# Nanobody design against a Streptosporangiaceae C40 family peptidase

Target, a C40 family peptidase from Streptosporangiaceae: MTASAGAVAMQATAADAATVTTAQSSSKLSKVAKQRIKAHTAVSVAKKQVGDPYRWGASGPGAFDCSGLVMYAWRKAGVKLPRIAASQFRSVKKKISWKNLKPGDLMFFSGLGHVGMYVGHGNMIHSPHSGARVRIDKLSGYRKAAFVGAVRPGA

Starting nanobody (VHH), numbered sequentially along the chain: QVQLQESGGGLVQAGGSLRLSCAASGRGFRRYDFGWFRQAPGKEREFVAAVSARTGSTYYADSVKGRFTISRDNAKNTVFLQMNSLKPEDTAVYYCAGKDVPGPWSDSLPEEYWGKGTQVTVSS

Computed backbone of the complex, before any changes:
Amino acid sequence: MTASAGAVAMQATAADAATVTTAQSSSKLSKVAKQRIKAHTAVSVAKKQVGDPYRWGASGPGAFDCSGLVMYAWRKAGVKLPRIAASQFRSVKKKISWKNLKPGDLMFFSGLGHVGMYVGHGNMIHSPHSGARVRIDKLSGYRKAAFVGAVRPGA
Amino acid sequence: QVQLQESGGGLVQAGGSLRLSCAASGRGFRRYDFGWFRQAPGKEREFVAAVSARTGSTYYADSVKGRFTISRDNAKNTVFLQMNSLKPEDTAVYYCAGKDVPGPWSDSLPEEYWGKGTQVTVSS
């Protein structure tokens, strides 16, 4: 059941006939819709860090380790994450399977020692290791084989 | 792969010093970045210091800069944390961590290894 200014004459009269104004109805957007907005923000922030150097212990701006990058991006979206990858996995309740990944989901690898952010189309953004820079990588055979699990922050 | 064992923790008065050691066993010590993290009761584990395998560069959390020094001894396969001017706020379990640094041609992802921790208690 939805209502909008352009489509106010929508279907369900009883649920919609409280005649809640579009502004009032929109202020009660579903948690799912709000989460997708935050995830879009996190992905956008992370992508802006492409090219920044890896540094263990760094959480931005200008340098990141793996968990620092995703923590920085999600903080800009209003979601606080723990500092260490394993704690990020454990603290975020919404667990996600490989098949159900959506942009913004955090993907964990190598016994929870590495984390990246899914950005859609089989791609992940991450700060991989010393000597590398924040980059977007395809999720190919080795990376899929090393996958441990994923979580959906803000859900 | 690598196994890490911390030592040197204990009770020390505020203003005092303590040196932690992290003995690494296994192969490839020189390839690893090493770090120290700490966790106080009721708090999340936080970064303290790191030393890069490739450059030898060191990095520190703001709360410990100027007081703590990380170093590595490749001949002894040991990482150290010298802690000076200790404060009660430094009380925590201190963990040594190692992170495997893949070669430039590798698509592999880093692996991270942790010691079991050593307690540091700073009394006022």
């Amino acid at each position: 059941m939805t209502a909008s200014a352009g489509a106010v004459a929508m279907q369900a009269t009883a649920a919609d006939a409280a005649t809640v104004t579009t502004a009032q109805s929109s202020s009660k957007l579903s948690k799912v819709a709000k989460q997708r907005i935050k995830a879009h923000t996190a992905v956008s922030v992370a992508k802006k860090q492409v090219g920044d150097p890896y540094r263990w212990g760094a959480s931005g701006p200008g340098a990141f380790d793996c968990s620092g990058l995703v923590m920085y991006a999600w903080r800009k979206a209003g979601v606080k994450l723990p500092r260490i990858a394993a704690s990020q996995f454990r603290s975020v309740k919404k667990k996600i399977s490989w098949k159900n990944l959506k942009p913004g989901d955090l993907m964990f690898f190598s016994g929870l020692g590495h984390v990246g952010m899914y950005v859609g189309h089989g791609n992940m953004i991450h700060s991989p290791h010393s000597g590398a820079r924040v980059r977007i990588d395809k999720l190919s055979g080795y990376r899929k084989a090393a996958f441990v699990g994923a979580v959906r922050p803000g859900a | 792969q690598v196994q890490l064992q911390e030592s040197g923790g204990g009770l020390v008065q505020a203003g005092g010093s303590l040196r932690l050691s992290c003995a690494a066993s296994g192969r490839g010590f020189r390839r690893y970045d090493f770090g120290w993290f700490r966790q106080a009761p009721g708090k999340e584990r936080e970064f303290v210091a790191a030393v890069s395998a490739r450059t030898g560069s060191t990095y520190y959390a703001d709360s410990v800069k100027g007081r703590f020094t990380i170093s590595r001894d490749n001949a002894k396969n040991t990482v150290f944390l010298q802690m000076n001017s200790l404060k009660p706020e430094d009380t925590a379990v201190y963990y040594c961590a190692g992170k495997d640094v893949p070669g430039p041609w590798s698509d592999s992802l880093p692996e991270e290894y942790w010691g079991k921790g050593t307690q540091v208690t700073v009394s006022s």

The structures and the effect of each sequence change were inferred by computational prediction rather than measured.

Round 1. Four CDR3 substitutions, D100→K, P102→G, S108→P and E111→Q, together gave a large predicted loss. Binder P102 had rested against target H129 and binder S108 against target Y142, and their replacements only grazed these rings. Position 100 stayed off the target, and position 111 remained marginal. Binder D107 gained a salt bridge to target R135 but also came near the like-charged target D137. Exchanging prolines may have reshaped the loop, though no single substitution could be blamed.

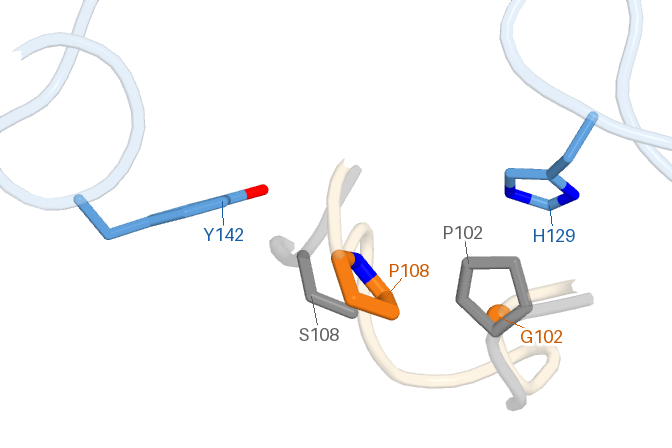
P102→G and S108→P with target H129 and Y142; old side chains are gray, new ones orange and target residues blue. Dashes in these pictures mark polar contacts in a single prediction; a bond that most other predictions lack is treated as absent in the text.

Round 2. S52→D in CDR2 was predicted to be neutral. The serine had no stable contact, and the aspartate only brushed target S130, while binder A50 picked up a contact with target W56. The new charge apparently lay too far out to matter, and the starting design remained the baseline.

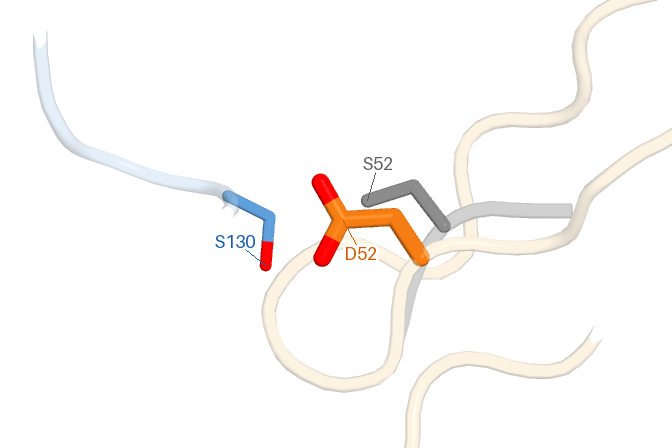
S52→D with target S130.

Round 3. S52→D and A53→G in CDR2 were combined with W105→H and S108→E in CDR3, and the predicted effect was positive. Positions 53 and 105 had no steady contact before or after, D52 again skimmed target S130, and E108 met target Y142 more lightly than the serine had. These contacts did not explain the gain. S52→D had been neutral alone, so at least one other change was probably involved. All four entered the baseline.

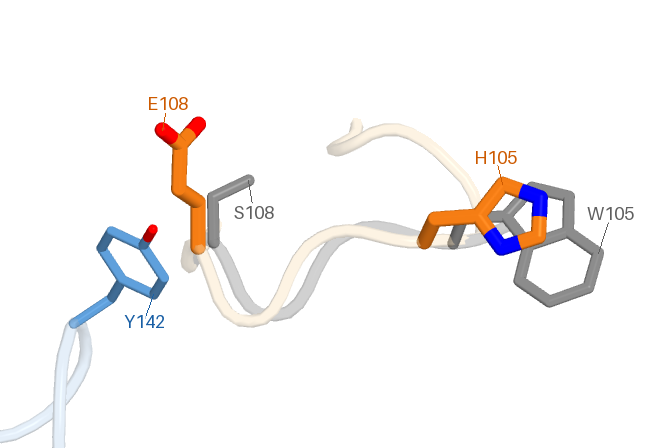
S108→E and W105→H with target Y142.

Round 4. L109→E in CDR3 was predicted to be deleterious. The leucine had lain against target F109, H114 and R143. Glutamate kept those neighbours and added a hydrogen bond to H114 and a salt bridge to R143, while binder D107 lost its own salt bridge to that arginine. The new polar bonds may not have repaid the cost of stripping water from a carboxylate beside an aromatic ring.

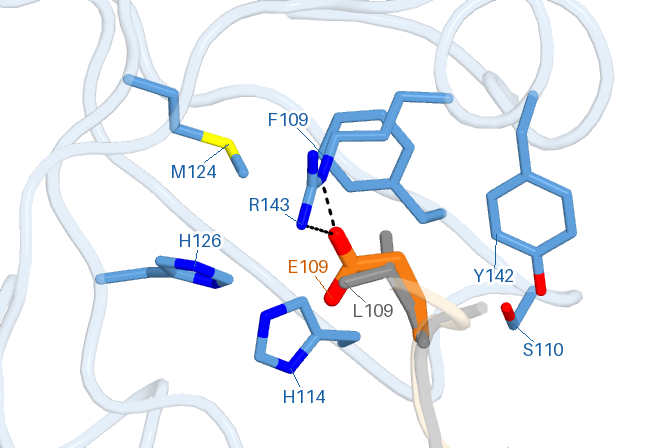
L109→E with target F109, H114, R143 and neighbouring residues.

Round 5. A large predicted loss followed E111→Y in CDR3. The glutamate had sat against target S110, whereas the tyrosine variant could not be placed reliably on the target. The ring may have been too bulky for this site, but there were no dependable contacts to show why it failed.

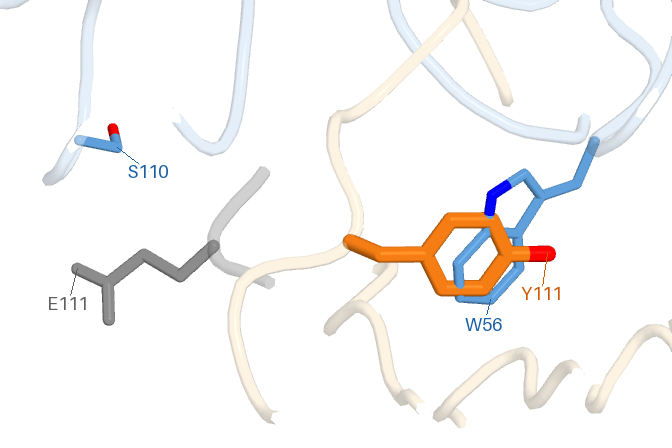
E111→Y, laid onto the earlier design's pose, with target W56 and S110.

Round 6. A50→Q in CDR2 was predicted to be strongly damaging. Both residues contacted target W56, and the salt bridge from binder D107 to target R143 disappeared. The alanine was one of several binder residues enclosing that tryptophan, so a longer, polar side chain plausibly crowded it.

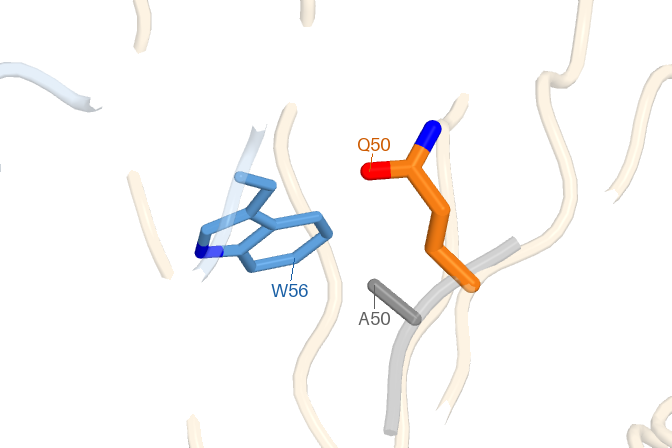
A50→Q with target W56.

Round 7. For A97→W, at the base of CDR3, the predicted effect was strongly negative. The alanine's methyl group had touched target W56, and with tryptophan in its place no trustworthy binding arrangement emerged. The added indole probably competed for the space that the target's own indole needed.

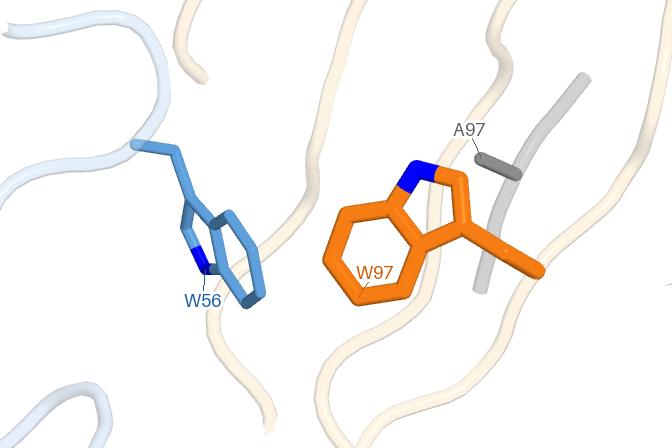
A97→W with target W56.

Round 8. E112→L in CDR3 was predicted to be advantageous. The glutamate had contacted target G113; leucine kept that contact and also reached target W56. A nonpolar, branched side chain likely covered the tryptophan better than a charged one could. The gain came despite the loss of the salt bridge between binder D107 and target R143, suggesting that this pair was dispensable. L112 was carried into the baseline.

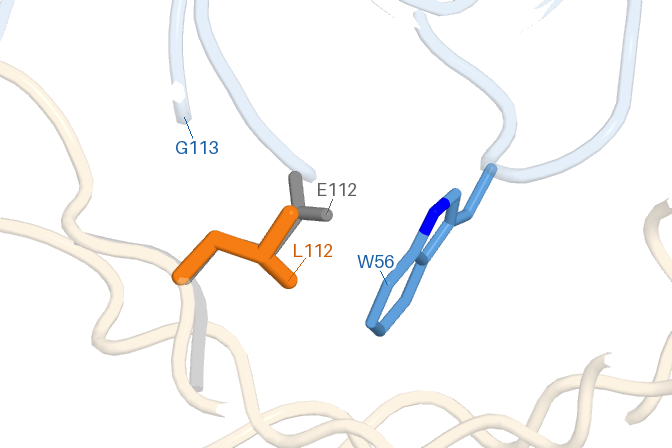
E112→L with target W56 and G113.

Round 9. G35→A in CDR1, together with V101→Q, P110→R and E111→N in CDR3, produced a predicted loss. Binder A35 met target W56 more fully than the glycine had, and position 101 shifted from target H129 to S130. Binder R110 gave up the proline's contact with target H114 and, like binder N111, only brushed target S110.

Elsewhere, binder K99 traded its hydrogen bond to target Y54 for one to the backbone of target G113. Binder A50 left target W56, and binder L109 left target R143, which regained its salt bridge to binder D107. The lost nonpolar contacts may have outweighed the additions, but the substitutions could not be judged separately.

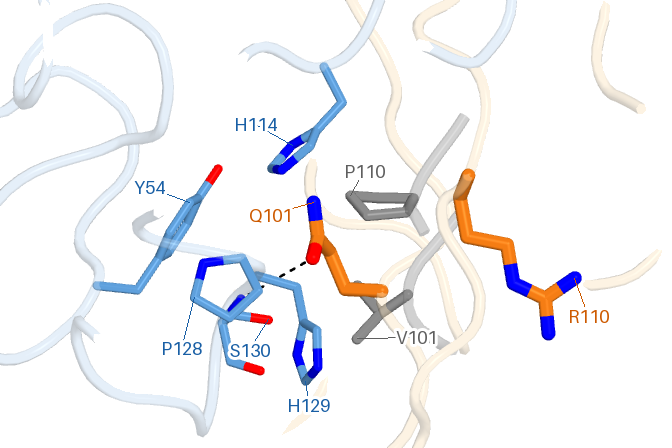
V101→Q and P110→R with target H114, H129, S130 and neighbouring residues.

Round 10. The predicted effect of A50→Y in CDR2 was strongly negative. Tyrosine retained the alanine's contact with target W56 and extended to target R55. Since an amide and an aromatic ring had both fared badly here, size seemed the likeliest problem, regardless of the extra contact.

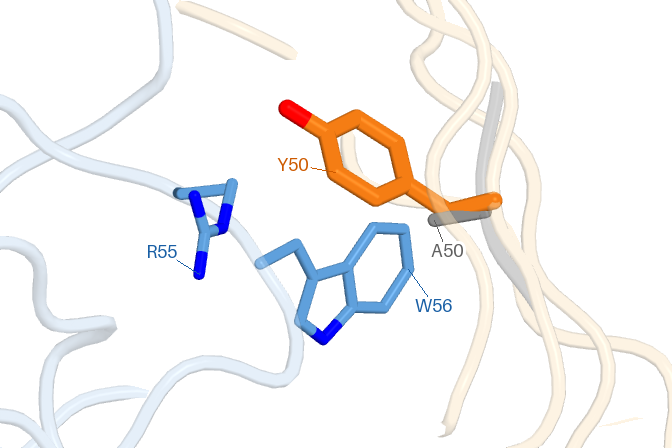
A50→Y with target R55 and W56.

Round 11. G98→R in CDR3 was predicted to be tolerated, with no clear gain. Glycine and arginine alike made only glancing contact with target W56. Although it adjoined binder A97, this position probably directed its side chain away from the tryptophan. The baseline kept glycine.

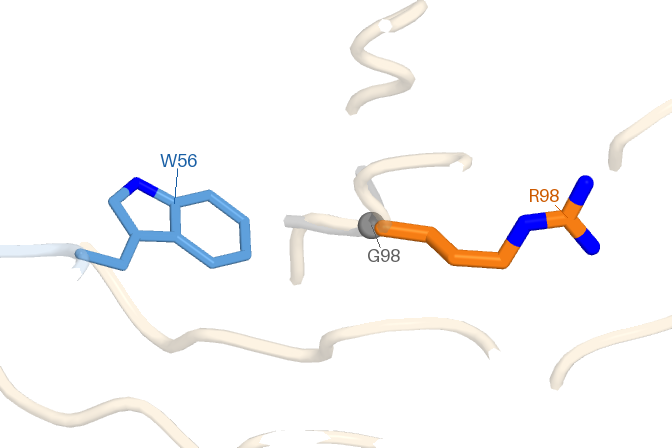
G98→R with target W56.

Round 12. D33→T in CDR1, D52→H in CDR2, and A97→M and K99→M in CDR3 were jointly predicted to be highly deleterious. In the baseline, binder D33, A97 and K99 all lined target W56. D33 also hydrogen-bonded to target S130 and K99 to target Y54, while binder D52 was peripheral. The variant's position on the target was too uncertain to interpret. Lost hydrogen bonds or crowding at position 97 could each have contributed.

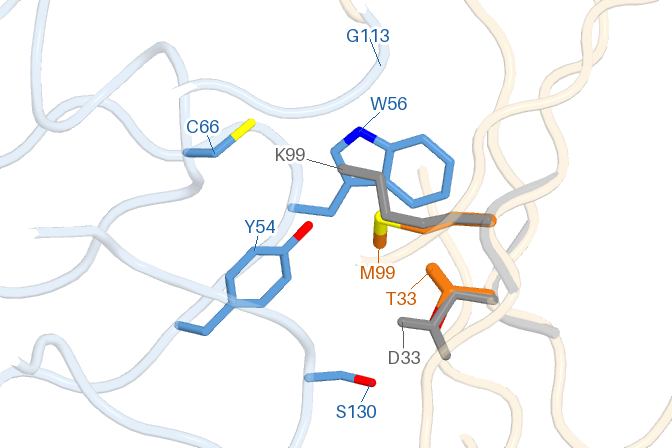
K99→M and D33→T, laid onto the earlier design's pose, with target Y54, W56, S130 and neighbouring residues.

Round 13. The CDR3 run D107→A, E108→Y, L109→Y and P110→A resulted in a predicted loss. Binder Y109 kept the leucine's partners, extended to target H126 and Y142, and hydrogen-bonded to target R143. Binder Y108 stayed against target Y142, as the glutamate had by then. However, binder A107 largely withdrew from Y142, and binder A110 left target H114 for faint contacts with target S110 and H129. The two alanines may have cost more than the tyrosines added, though none was tested alone.

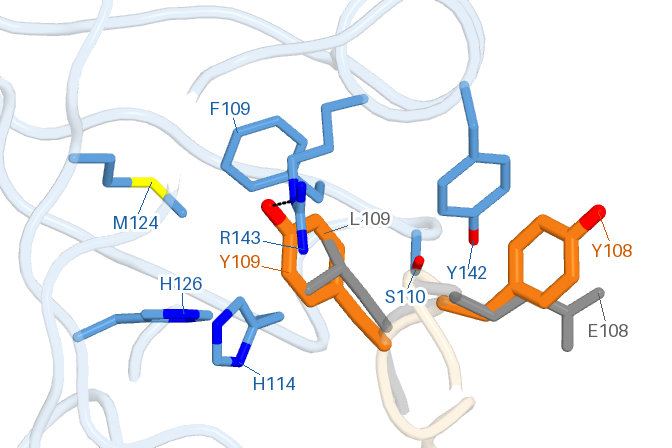
L109→Y and E108→Y with target F109, H114, H126, Y142, R143 and neighbouring residues.

Round 14. E108→R in CDR3 was predicted to be neutral. Both side chains lay against target Y142. Indifference to a charge reversal suggested that the contact relied on their aliphatic stems, with the charged ends in solvent. The baseline kept glutamate.

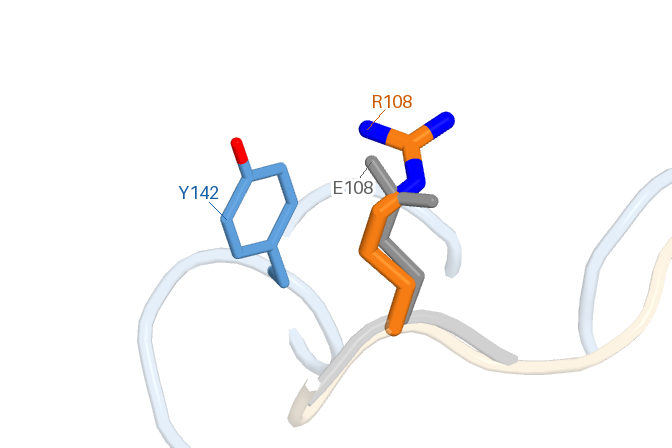
E108→R with target Y142.

Round 15. P110→M in CDR3 was predicted to be damaging. The proline had rested on target H114, whereas methionine reached toward target Y54 and H129 instead. Proline may have both fitted the histidine and held the loop in shape. This would agree with rounds 9 and 13, where replacing it alongside other residues also removed the H114 contact.

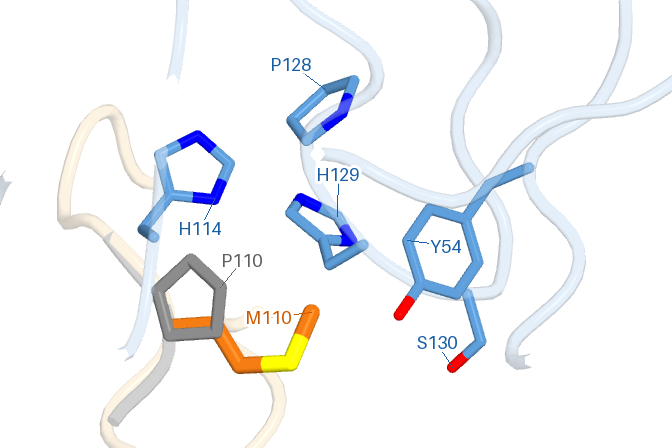
P110→M with target Y54, H114, H129 and neighbouring residues.

The best design was the baseline from round 8, carrying S52→D, A53→G, W105→H, S108→E and E112→L. It showed a predicted gain over the start, and its interface was modelled with confidence.

Final nanobody: QVQLQESGGGLVQAGGSLRLSCAASGRGFRRYDFGWFRQAPGKEREFVAAVDGRTGSTYYADSVKGRFTISRDNAKNTVFLQMNSLKPEDTAVYYCAGKDVPGPHSDELPELYWGKGTQVTVSS

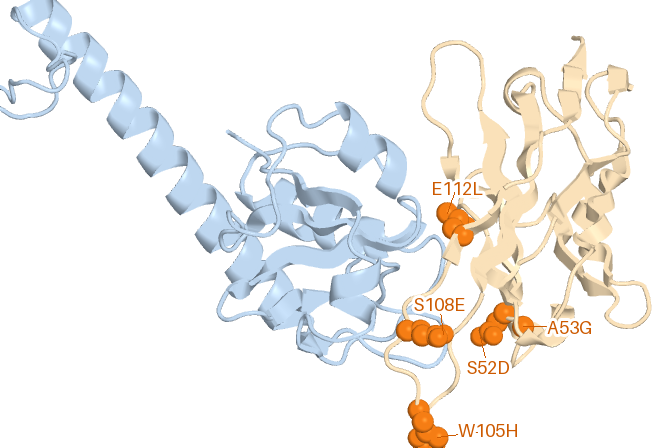
The final complex, with the target pale blue, the binder pale orange and side chains that differ from the start as orange spheres.

The predictions favored a snug enclosure for target W56, formed by binder D33, F37, F47, A50, A97, K99 and L112. Positions 50 and 97 were best left small, while nonpolar leucine was preferred to glutamate at 112. Binder D33 and K99 also supplied hydrogen bonds to target S130 and Y54, although their individual value was not isolated. Framework contacts with target P82 and I84, and binder Y59 against target R55, were retained untested.

Along CDR3, the predictions favored leucine at 109 against target F109, H114 and R143, proline at 110 against target H114, and keeping glutamate at 111 beside target S110. Binder V101 and P102 covered target H129, and binder D107 and E108 met target Y142. Positions 52, 98 and 108 tolerated changes in charge. The changes to avoid were bulk at 50, 97 or 111, an acidic side chain at 109, and removal of the proline at 110; extra contacts or salt bridges did not in themselves bring a predicted gain.